The target is the protein component of bacterial ribonuclease P.

Target sequence: MSAEKKKFSFTKEERLLKPEEFARVRKTGKRLSTKSFTFYLLPNDLAIKRLGLAVSSRVGGAVKRNRVKRLLREFFRLNKALFPESTDILVTVKTLEQIKGLADVEAELKKALGLKAPGSG

Starting minibinder: DEEDEKLMLSWIEFAKEQGFDAEKFASKAKAAFAEYLNGNISEDEFEDEEADVYLEFLEDFEAKLAQ

Predicted starting complex, target first:
């Protein structure tokens, strides 16, 4: 289990699974908003970055919601360095109108995270 | 499956503690659990659905507070 392999993986321990943890991040996390997404970032005392995803049924049906979650997980996997260390991250979706694939997610989020990433600047 | 059911029940109890309609929440969570048990969705998709339902209820709750 090399450090290189972990660099691009998304493991169970990197998931934000517990309801109280979701609620804490949603309620008290630092908010960063884009056209399509809202991020909530809350420092944790773990040596890892954890990702939680939630997409309201108002945004779309289960197929669309699962698809955008797969895109967001892929973005997280490939771009972990853009996210702050030791931080719980919750991503919610405002709209899917401009999101057709990974390239759309990347364009929007690399810009947002590169300009406003906590601890980077 | 037993760990997944425990997780689902923890979401339902948490929704109740937040003052959400726990019966309506439970109905949606149990429907997703049934889909998972039937092999129609993955474990990850089931876990995600619980968070989706929670967010929906939270947004409704917050909207009512803003009135």
């Amino acid at each position: 289990m090399s450090a290189e392999k972990k660099k691009f993986s998304f493991t169970k321990e990197e998931r934000l699974l517990k309801p109280e943890e979701f609620a804490r991040v949603r309620k008290t996390g630092k908010r960063l908003s884009t056209k399509s997404f809202t991020f909530y970032l809350l420092p944790n005392d773990l040596a890892i970055k954890r990702l939680g995803l939630a997409v309201s049924s108002r945004v779309g049906g289960a197929v669309k919601r699962n698809r955008v979650k797969r895109l967001l997980r892929e973005f997280f996997r490939l771009n972990k360095a853009l996210f702050p260390e030791s931080t719980d991250i919750l991503v919610t979706v405002k709209t899917l109108e401009q999101i057709k694939g990974l390239a759309d997610v990347e364009a929007e989020l690399k810009k947002a995270l590169g300009l406003k990433a906590p601890g980077s600047g | 499956d037993e760990e997944d059911e425990k997780l689902m029940l923890s979401w339902i109890e948490f929704a109740k503690e937040q003052g959400f309609d726990a019966e309506k929440f439970a109905s949606k969570a149990k429907a997703a659990f049934a889909e998972y048990l039937n092999g129609n969705i993955s474990e990850d998709e089931f876990e995600d659905e619980e968070a989706d339902v929670y967010l929906e209820f939270l947004e409704d709750f917050e909207a009512k507070l803003a009135q």

Every structure here is a computer model, and every effect on binding is predicted from those models rather than measured.

When W11L/E49D is introduced into the starting design, predicted binding declines sharply. The binder's W11, on helix 1, rests against target P19 and F22, while its E49, on helix 3, forms a salt bridge with target R65. The variant cannot be placed reliably on the target, so its contacts are unknown. Leucine offers less surface than tryptophan and aspartate has less reach than glutamate, so either change could be responsible.

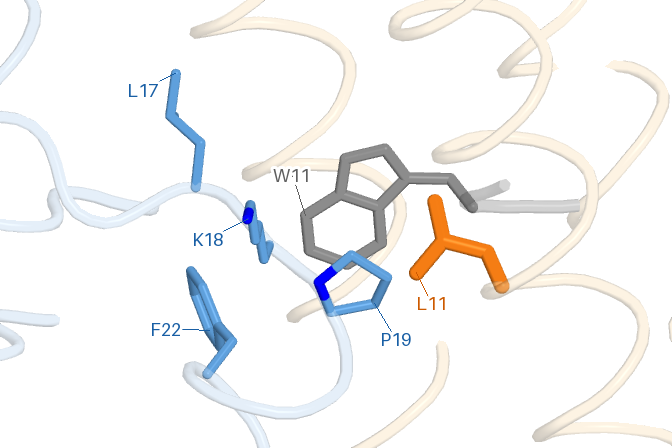
W11L with target L17, K18, P19 and F22, showing the old side chain in gray, the new one in orange and the target residues in blue. Only one of the repeated predictions is pictured each time, with dashes for its possible hydrogen bonds; the text goes by what most predictions agree on, which may be fewer bonds.

The E43Q/D48M variant is set against the starting design, and its modelled binding is far inferior. Both changes remove an acid from helix 3. At position 43, a salt bridge to target K12 dwindles to a glancing contact. Binder D48 pairs with target R15 and R73 and leans on K69, whereas methionine lies against target L53, K69 and R73 with no charge to offer. This basic patch probably needs counter-charges more than extra packing, though the trial does not separate the two changes.

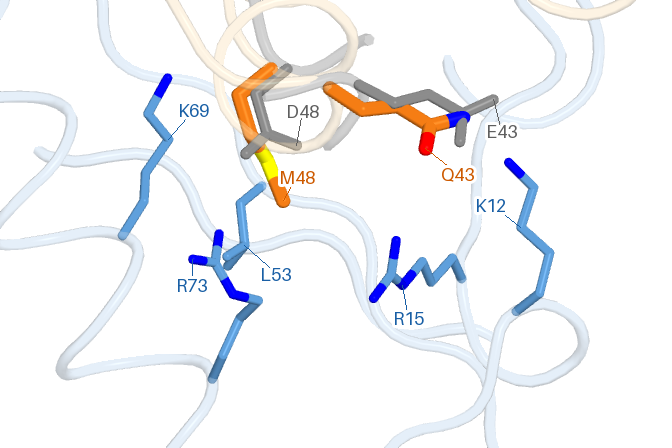
E43Q/D48M with target K12, R15, L53, K69 and R73.

With E56Q, predicted binding goes down a long way. Binder E56 hydrogen-bonds to target S57, and the glutamine bonds to target S56 instead. The two side chains are nearly the same size, so the likely cost is the shifted hydrogen bond or the loss of negative charge near target R58.

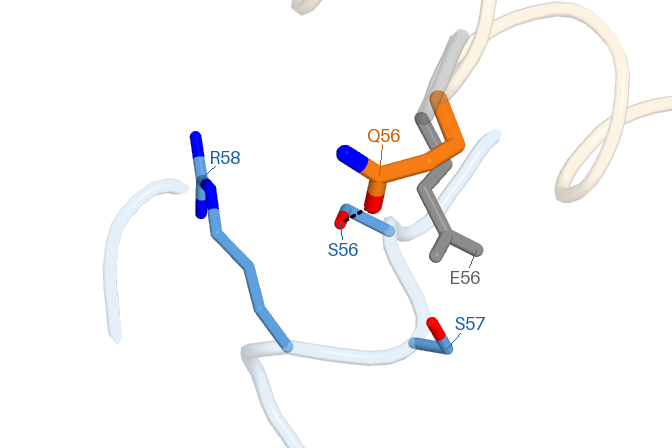
E56Q beside target S56, S57 and R58.

Under S10L/Y54I, computed affinity drops steeply. Binder S10 only grazes target P19, binder Y54 only grazes target A23, and the variant has no dependable bound arrangement. Such light contacts do not explain so large a loss. Adding bulk to helix 1 while replacing a ring on helix 3 with a branched side chain may disturb the binder's own packing.

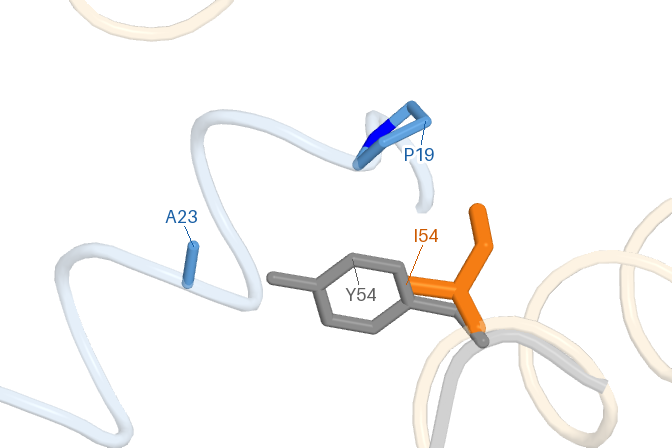
Y54I with target P19 and A23.

When F14Y/D52K goes into the starting design, still the best design so far, predicted binding declines severely. Binder F14 lies across target P19, E20 and A23. Binder D52 sits against target V55, hydrogen-bonds to its backbone and forms salt bridges with target R65 and K69. No trustworthy complex emerges for the variant. A lysine facing those basic residues would probably be repelled, but the tyrosine may contribute too.

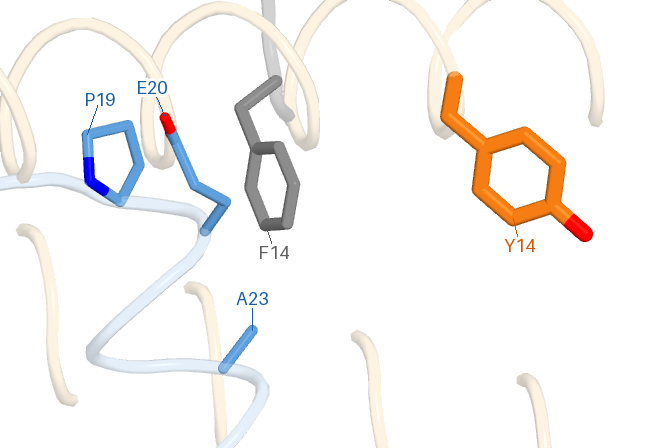
F14Y near target P19, E20 and A23, with the variant laid onto the earlier design's pose.

Set against the best design so far, E13R is essentially indistinguishable in predicted binding. Neither glutamate nor arginine at this helix 1 position keeps a steady contact with the target, which probably explains why a charge reversal is tolerated. The change is not carried forward.

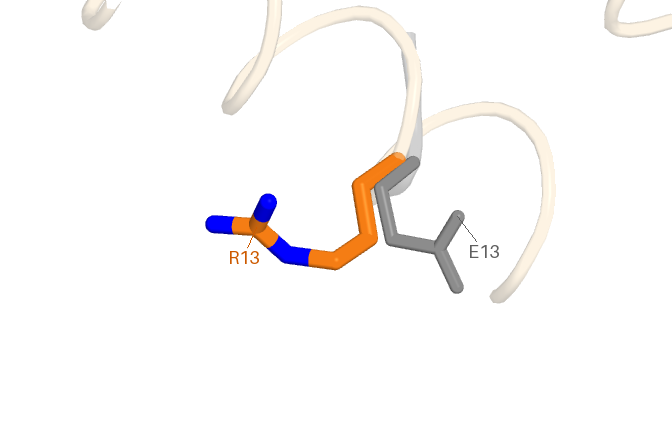
E13R on the binder, with no target residue close enough to draw.

With D52N alone, expected binding goes down sharply. Asparagine keeps roughly the shape of aspartate and can still hydrogen-bond, but it cannot form the salt bridges to target R65 and K69. The variant's position on the target becomes uncertain. This single change suggests that the negative charge at binder position 52 matters in its own right.

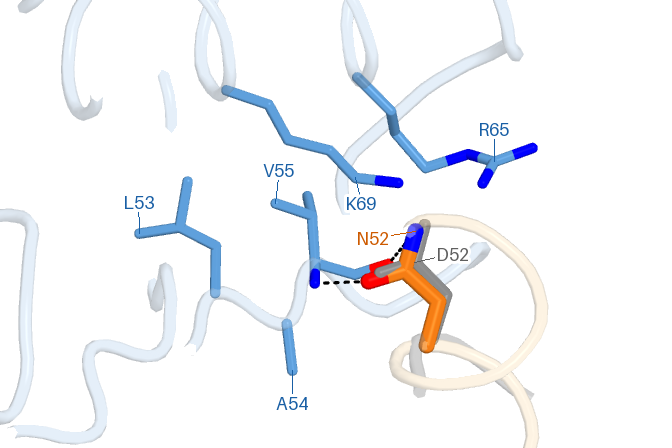
D52N with target L53, A54, V55, R65 and K69.

Under L55F, predicted affinity goes down. Binder L55 nestles against target A54, V55 and T92. Phenylalanine keeps the contact with target A54 and reaches R26, but gives up V55 and T92. Both side chains are hydrophobic, so the likely issue is shape, with the larger, flat ring fitting this surface less well than leucine.

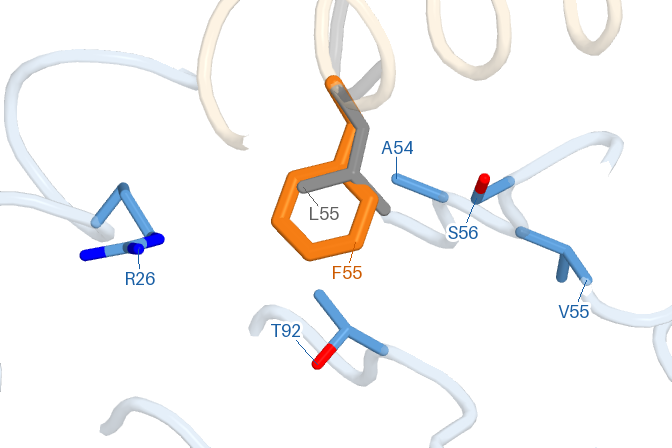
L55F among target R26, A54, V55, S56 and T92.

When S10G/L58A is introduced, modelled binding improves, and this variant becomes the best design so far. Binder G10 brushes target P19 much as serine does. At position 58, leucine presses against target R26 while alanine hardly reaches it, and binder L55 now gains contact with that arginine. Trimming position 58 may let target R26 settle against binder L55, but the glycine could also matter, so neither change gets sole credit. Both are carried forward.

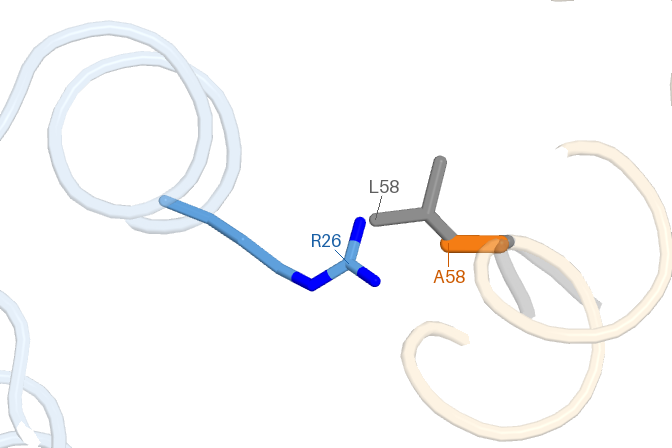
L58A next to target R26.

The D52E variant is compared with this S10G/L58A design, and its predicted binding is far inferior. The glutamate keeps the hydrogen bond to the backbone of target V55 and the salt bridges to R65 and K69, and it adds packing against target A54 and K69. Binder D48 also gains a salt bridge to target K69. However, binder E49 loses its salt bridge to target R65, and binder L55 loses contact with target V55 and S56. The extra methylene seems to preserve the residue's own interactions at the expense of its neighbours. Taken with D52N, this suggests that the position needs both the charge and the short reach of aspartate.

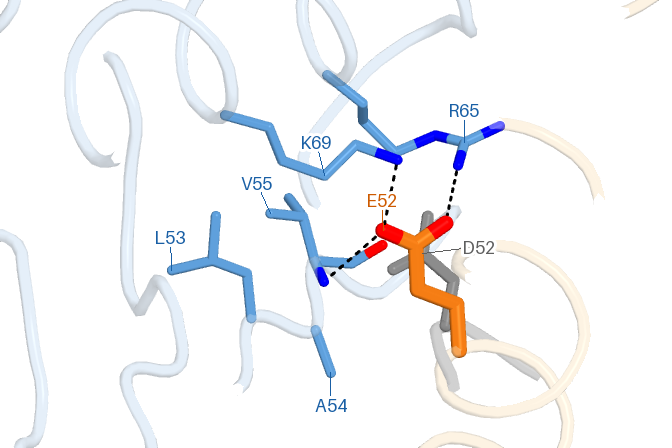
D52E with target L53, A54, V55, R65 and K69.

With W11Y/D44E, computed binding stays about where it is, and the pair is not kept. Binder Y11 has no steady target contact, whereas the tryptophan covers target P19 and F22. Binder E44 retains aspartate's packing and salt bridge with target R15 but loses the bridge to K12. Elsewhere, binder D48 gains a backbone hydrogen bond with target K69, binder E50 meets target P19, and binder Y54 meets target R26. These gains may offset the losses.

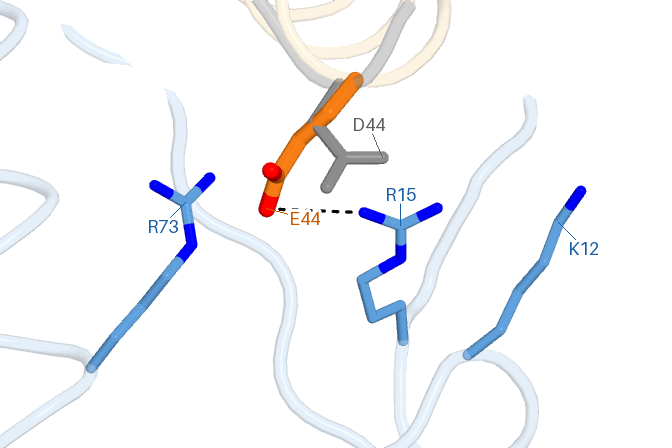
D44E with target K12, R15 and R73.

Under F14Y, now on its own, predicted affinity falls steeply. The ring still rests on target P19 and A23 but no longer on E20. Tyrosine differs from phenylalanine only by a hydroxyl, which may be hard to accommodate against this target helix or costly to shield from water. The earlier F14Y/D52K result therefore cannot be assigned to the lysine alone.

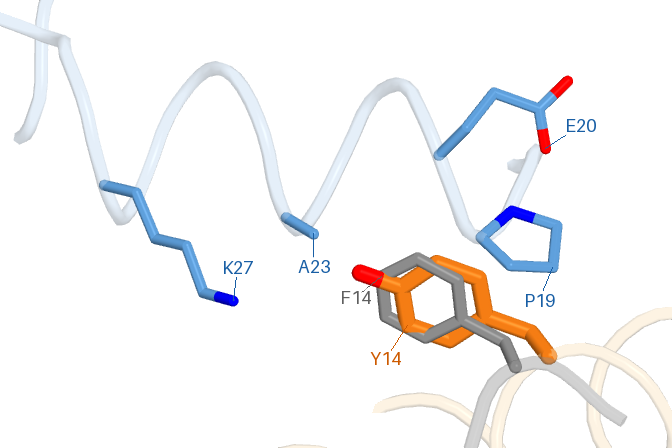
F14Y with target P19, E20, A23 and K27.

When L7V is introduced into the best design so far, predicted binding declines. Binder L7, on helix 1, sits against target L17, which the shorter valine scarcely reaches. Binder E47 loses its contact with target L17 as well. The leucine's length appears to hold together a small cluster in which helices 1 and 3 meet the same target side chain.

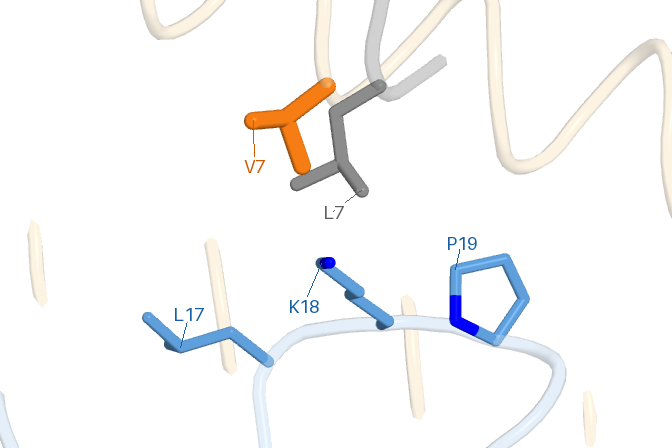
L7V beside target L17, K18 and P19.

Compared with the best design so far, Y54D/E56S is far inferior in predicted binding. Binder Y54 by now lies against target F22 and A23, and binder E56 still hydrogen-bonds to target S57. The variant does not settle into a reliable complex. Aspartate would put a charge where a ring covers nonpolar surface, and serine would remove both reach and charge at position 56. Either could account for the loss.

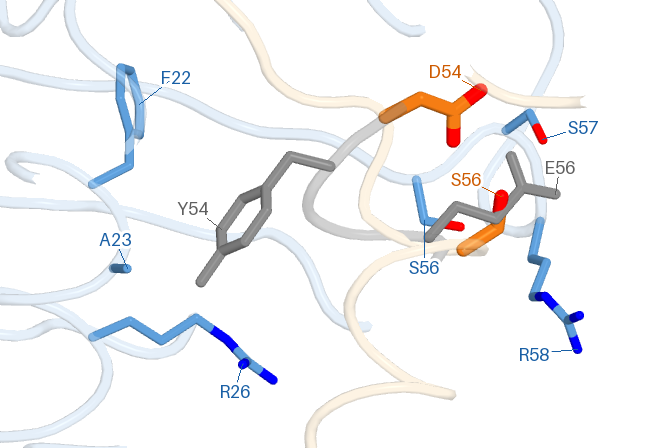
Y54D/E56S near target F22, A23, R26, S56, S57 and R58, with the variant laid onto the earlier design's pose.

With W11I/D44E, modelled binding goes down heavily. Binder I11 has no lasting target contact, and E44 touches target R15 without forming a salt bridge to it or to K12. New contacts from binder D48, A51 and Y54, to target K69, A54 and R26 respectively, evidently do not compensate. The useful comparison is W11Y/D44E, which differs only at position 11 and is predicted to hold level. Tyrosine has no steady target contact either, so its advantage over isoleucine is probably indirect, perhaps because an aromatic ring helps position the binder's helices.

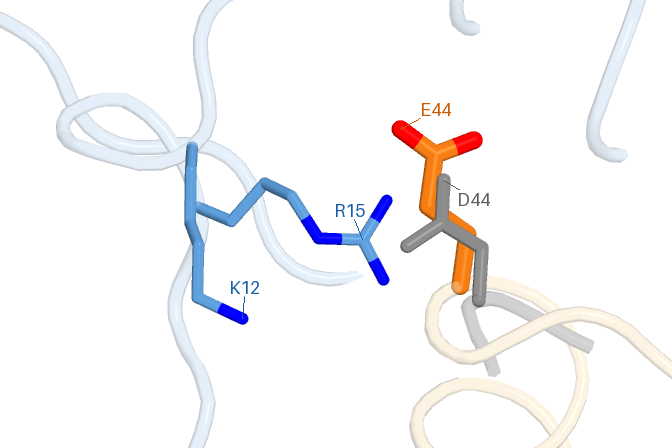
D44E with target K12 and R15.

Under E47V, expected affinity goes down. Binder E47 forms salt bridges with target K12 and R15 and also lies against target L17. Valine keeps only a packing contact with R15. Glutamate seems suited to this spot because its methylenes can meet the leucine while its charged tip reaches the basic residues.

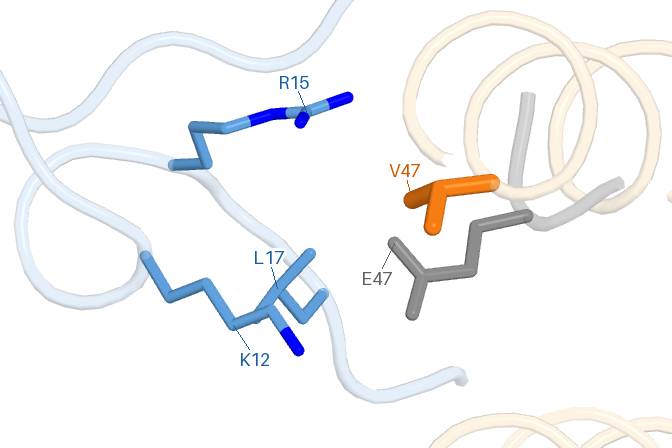
E47V with target K12, R15 and L17.

When V53A is introduced, predicted binding improves, and the change is kept. Neither valine nor alanine here makes steady contact with the target, but the neighbouring binder Y54 gains contact with target R26. The benefit is presumably indirect. Alanine favors a helix more than the β-branched valine does, and it may let helix 3 adjust so that Y54 sits better.

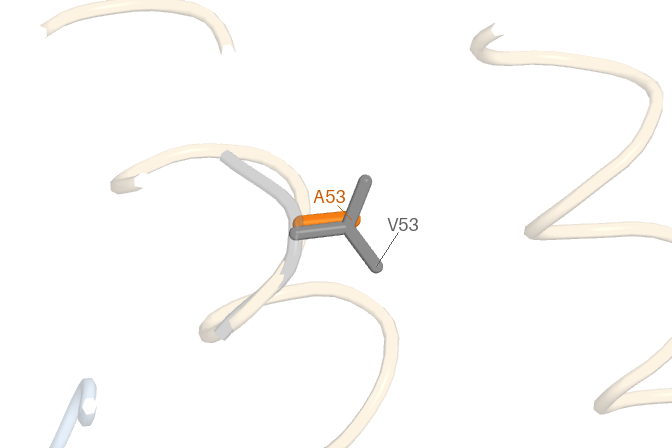
V53A on the binder, with no target residue close enough to draw.

The best design overall is S10G/V53A/L58A. It is predicted to bind far better than the starting design, and its interface is modelled with confidence.

Final sequence: DEEDEKLMLGWIEFAKEQGFDAEKFASKAKAAFAEYLNGNISEDEFEDEEADAYLEFAEDFEAKLAQ

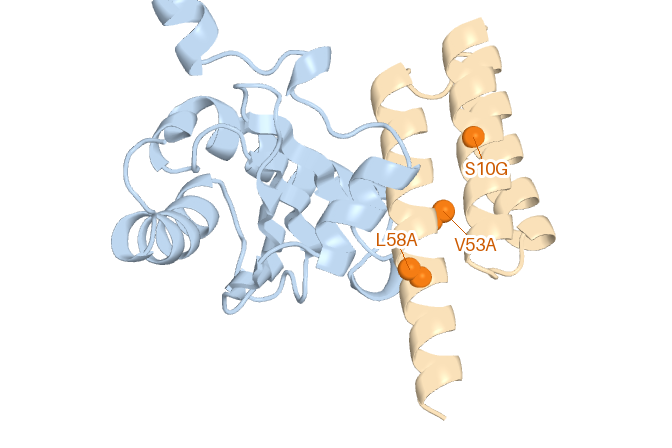
The whole final complex, with the target in pale blue, the binder in pale orange and the side chains that differ from the start as orange spheres.

For this target, the predictions favor an acidic helix laid along the basic surface. Binder D44, E47 and D48 engage the patch formed by target K12, R15 and R73, while binder E49 and D52 serve the patch at target R65 and K69. Position 52 looks especially demanding, since neither the neutral asparagine nor the longer glutamate can replace aspartate. Binder E56, which bonds to target S57, is also favored as an acid. Further along helix 3, binder E59 and D60 form salt bridges with target R58 and binder E62 forms one with target R26, while binder Q18 on helix 1 hydrogen-bonds to target K27, although no trial tests these positions.

The predictions also favor closely fitted nonpolar side chains. These are leucine at binder position 7 against target L17, phenylalanine at 14 against target P19, E20 and A23, and leucine at 55 against the surface around target A54, V55 and T92. Aromatic rings at binder positions 11 and 54 appear preferred around target P19, F22 and A23, though that evidence comes from paired changes. The things to avoid are neutralizing or reversing the interface acids, lengthening D52, shortening L7, adding a hydroxyl to F14 and enlarging L55 to a ring. The predicted gains come from smaller side chains beside the main contacts, namely alanine at 53 and the pairing of glycine at 10 with alanine at 58, which coincide with binder Y54 and L55 closing in on target R26.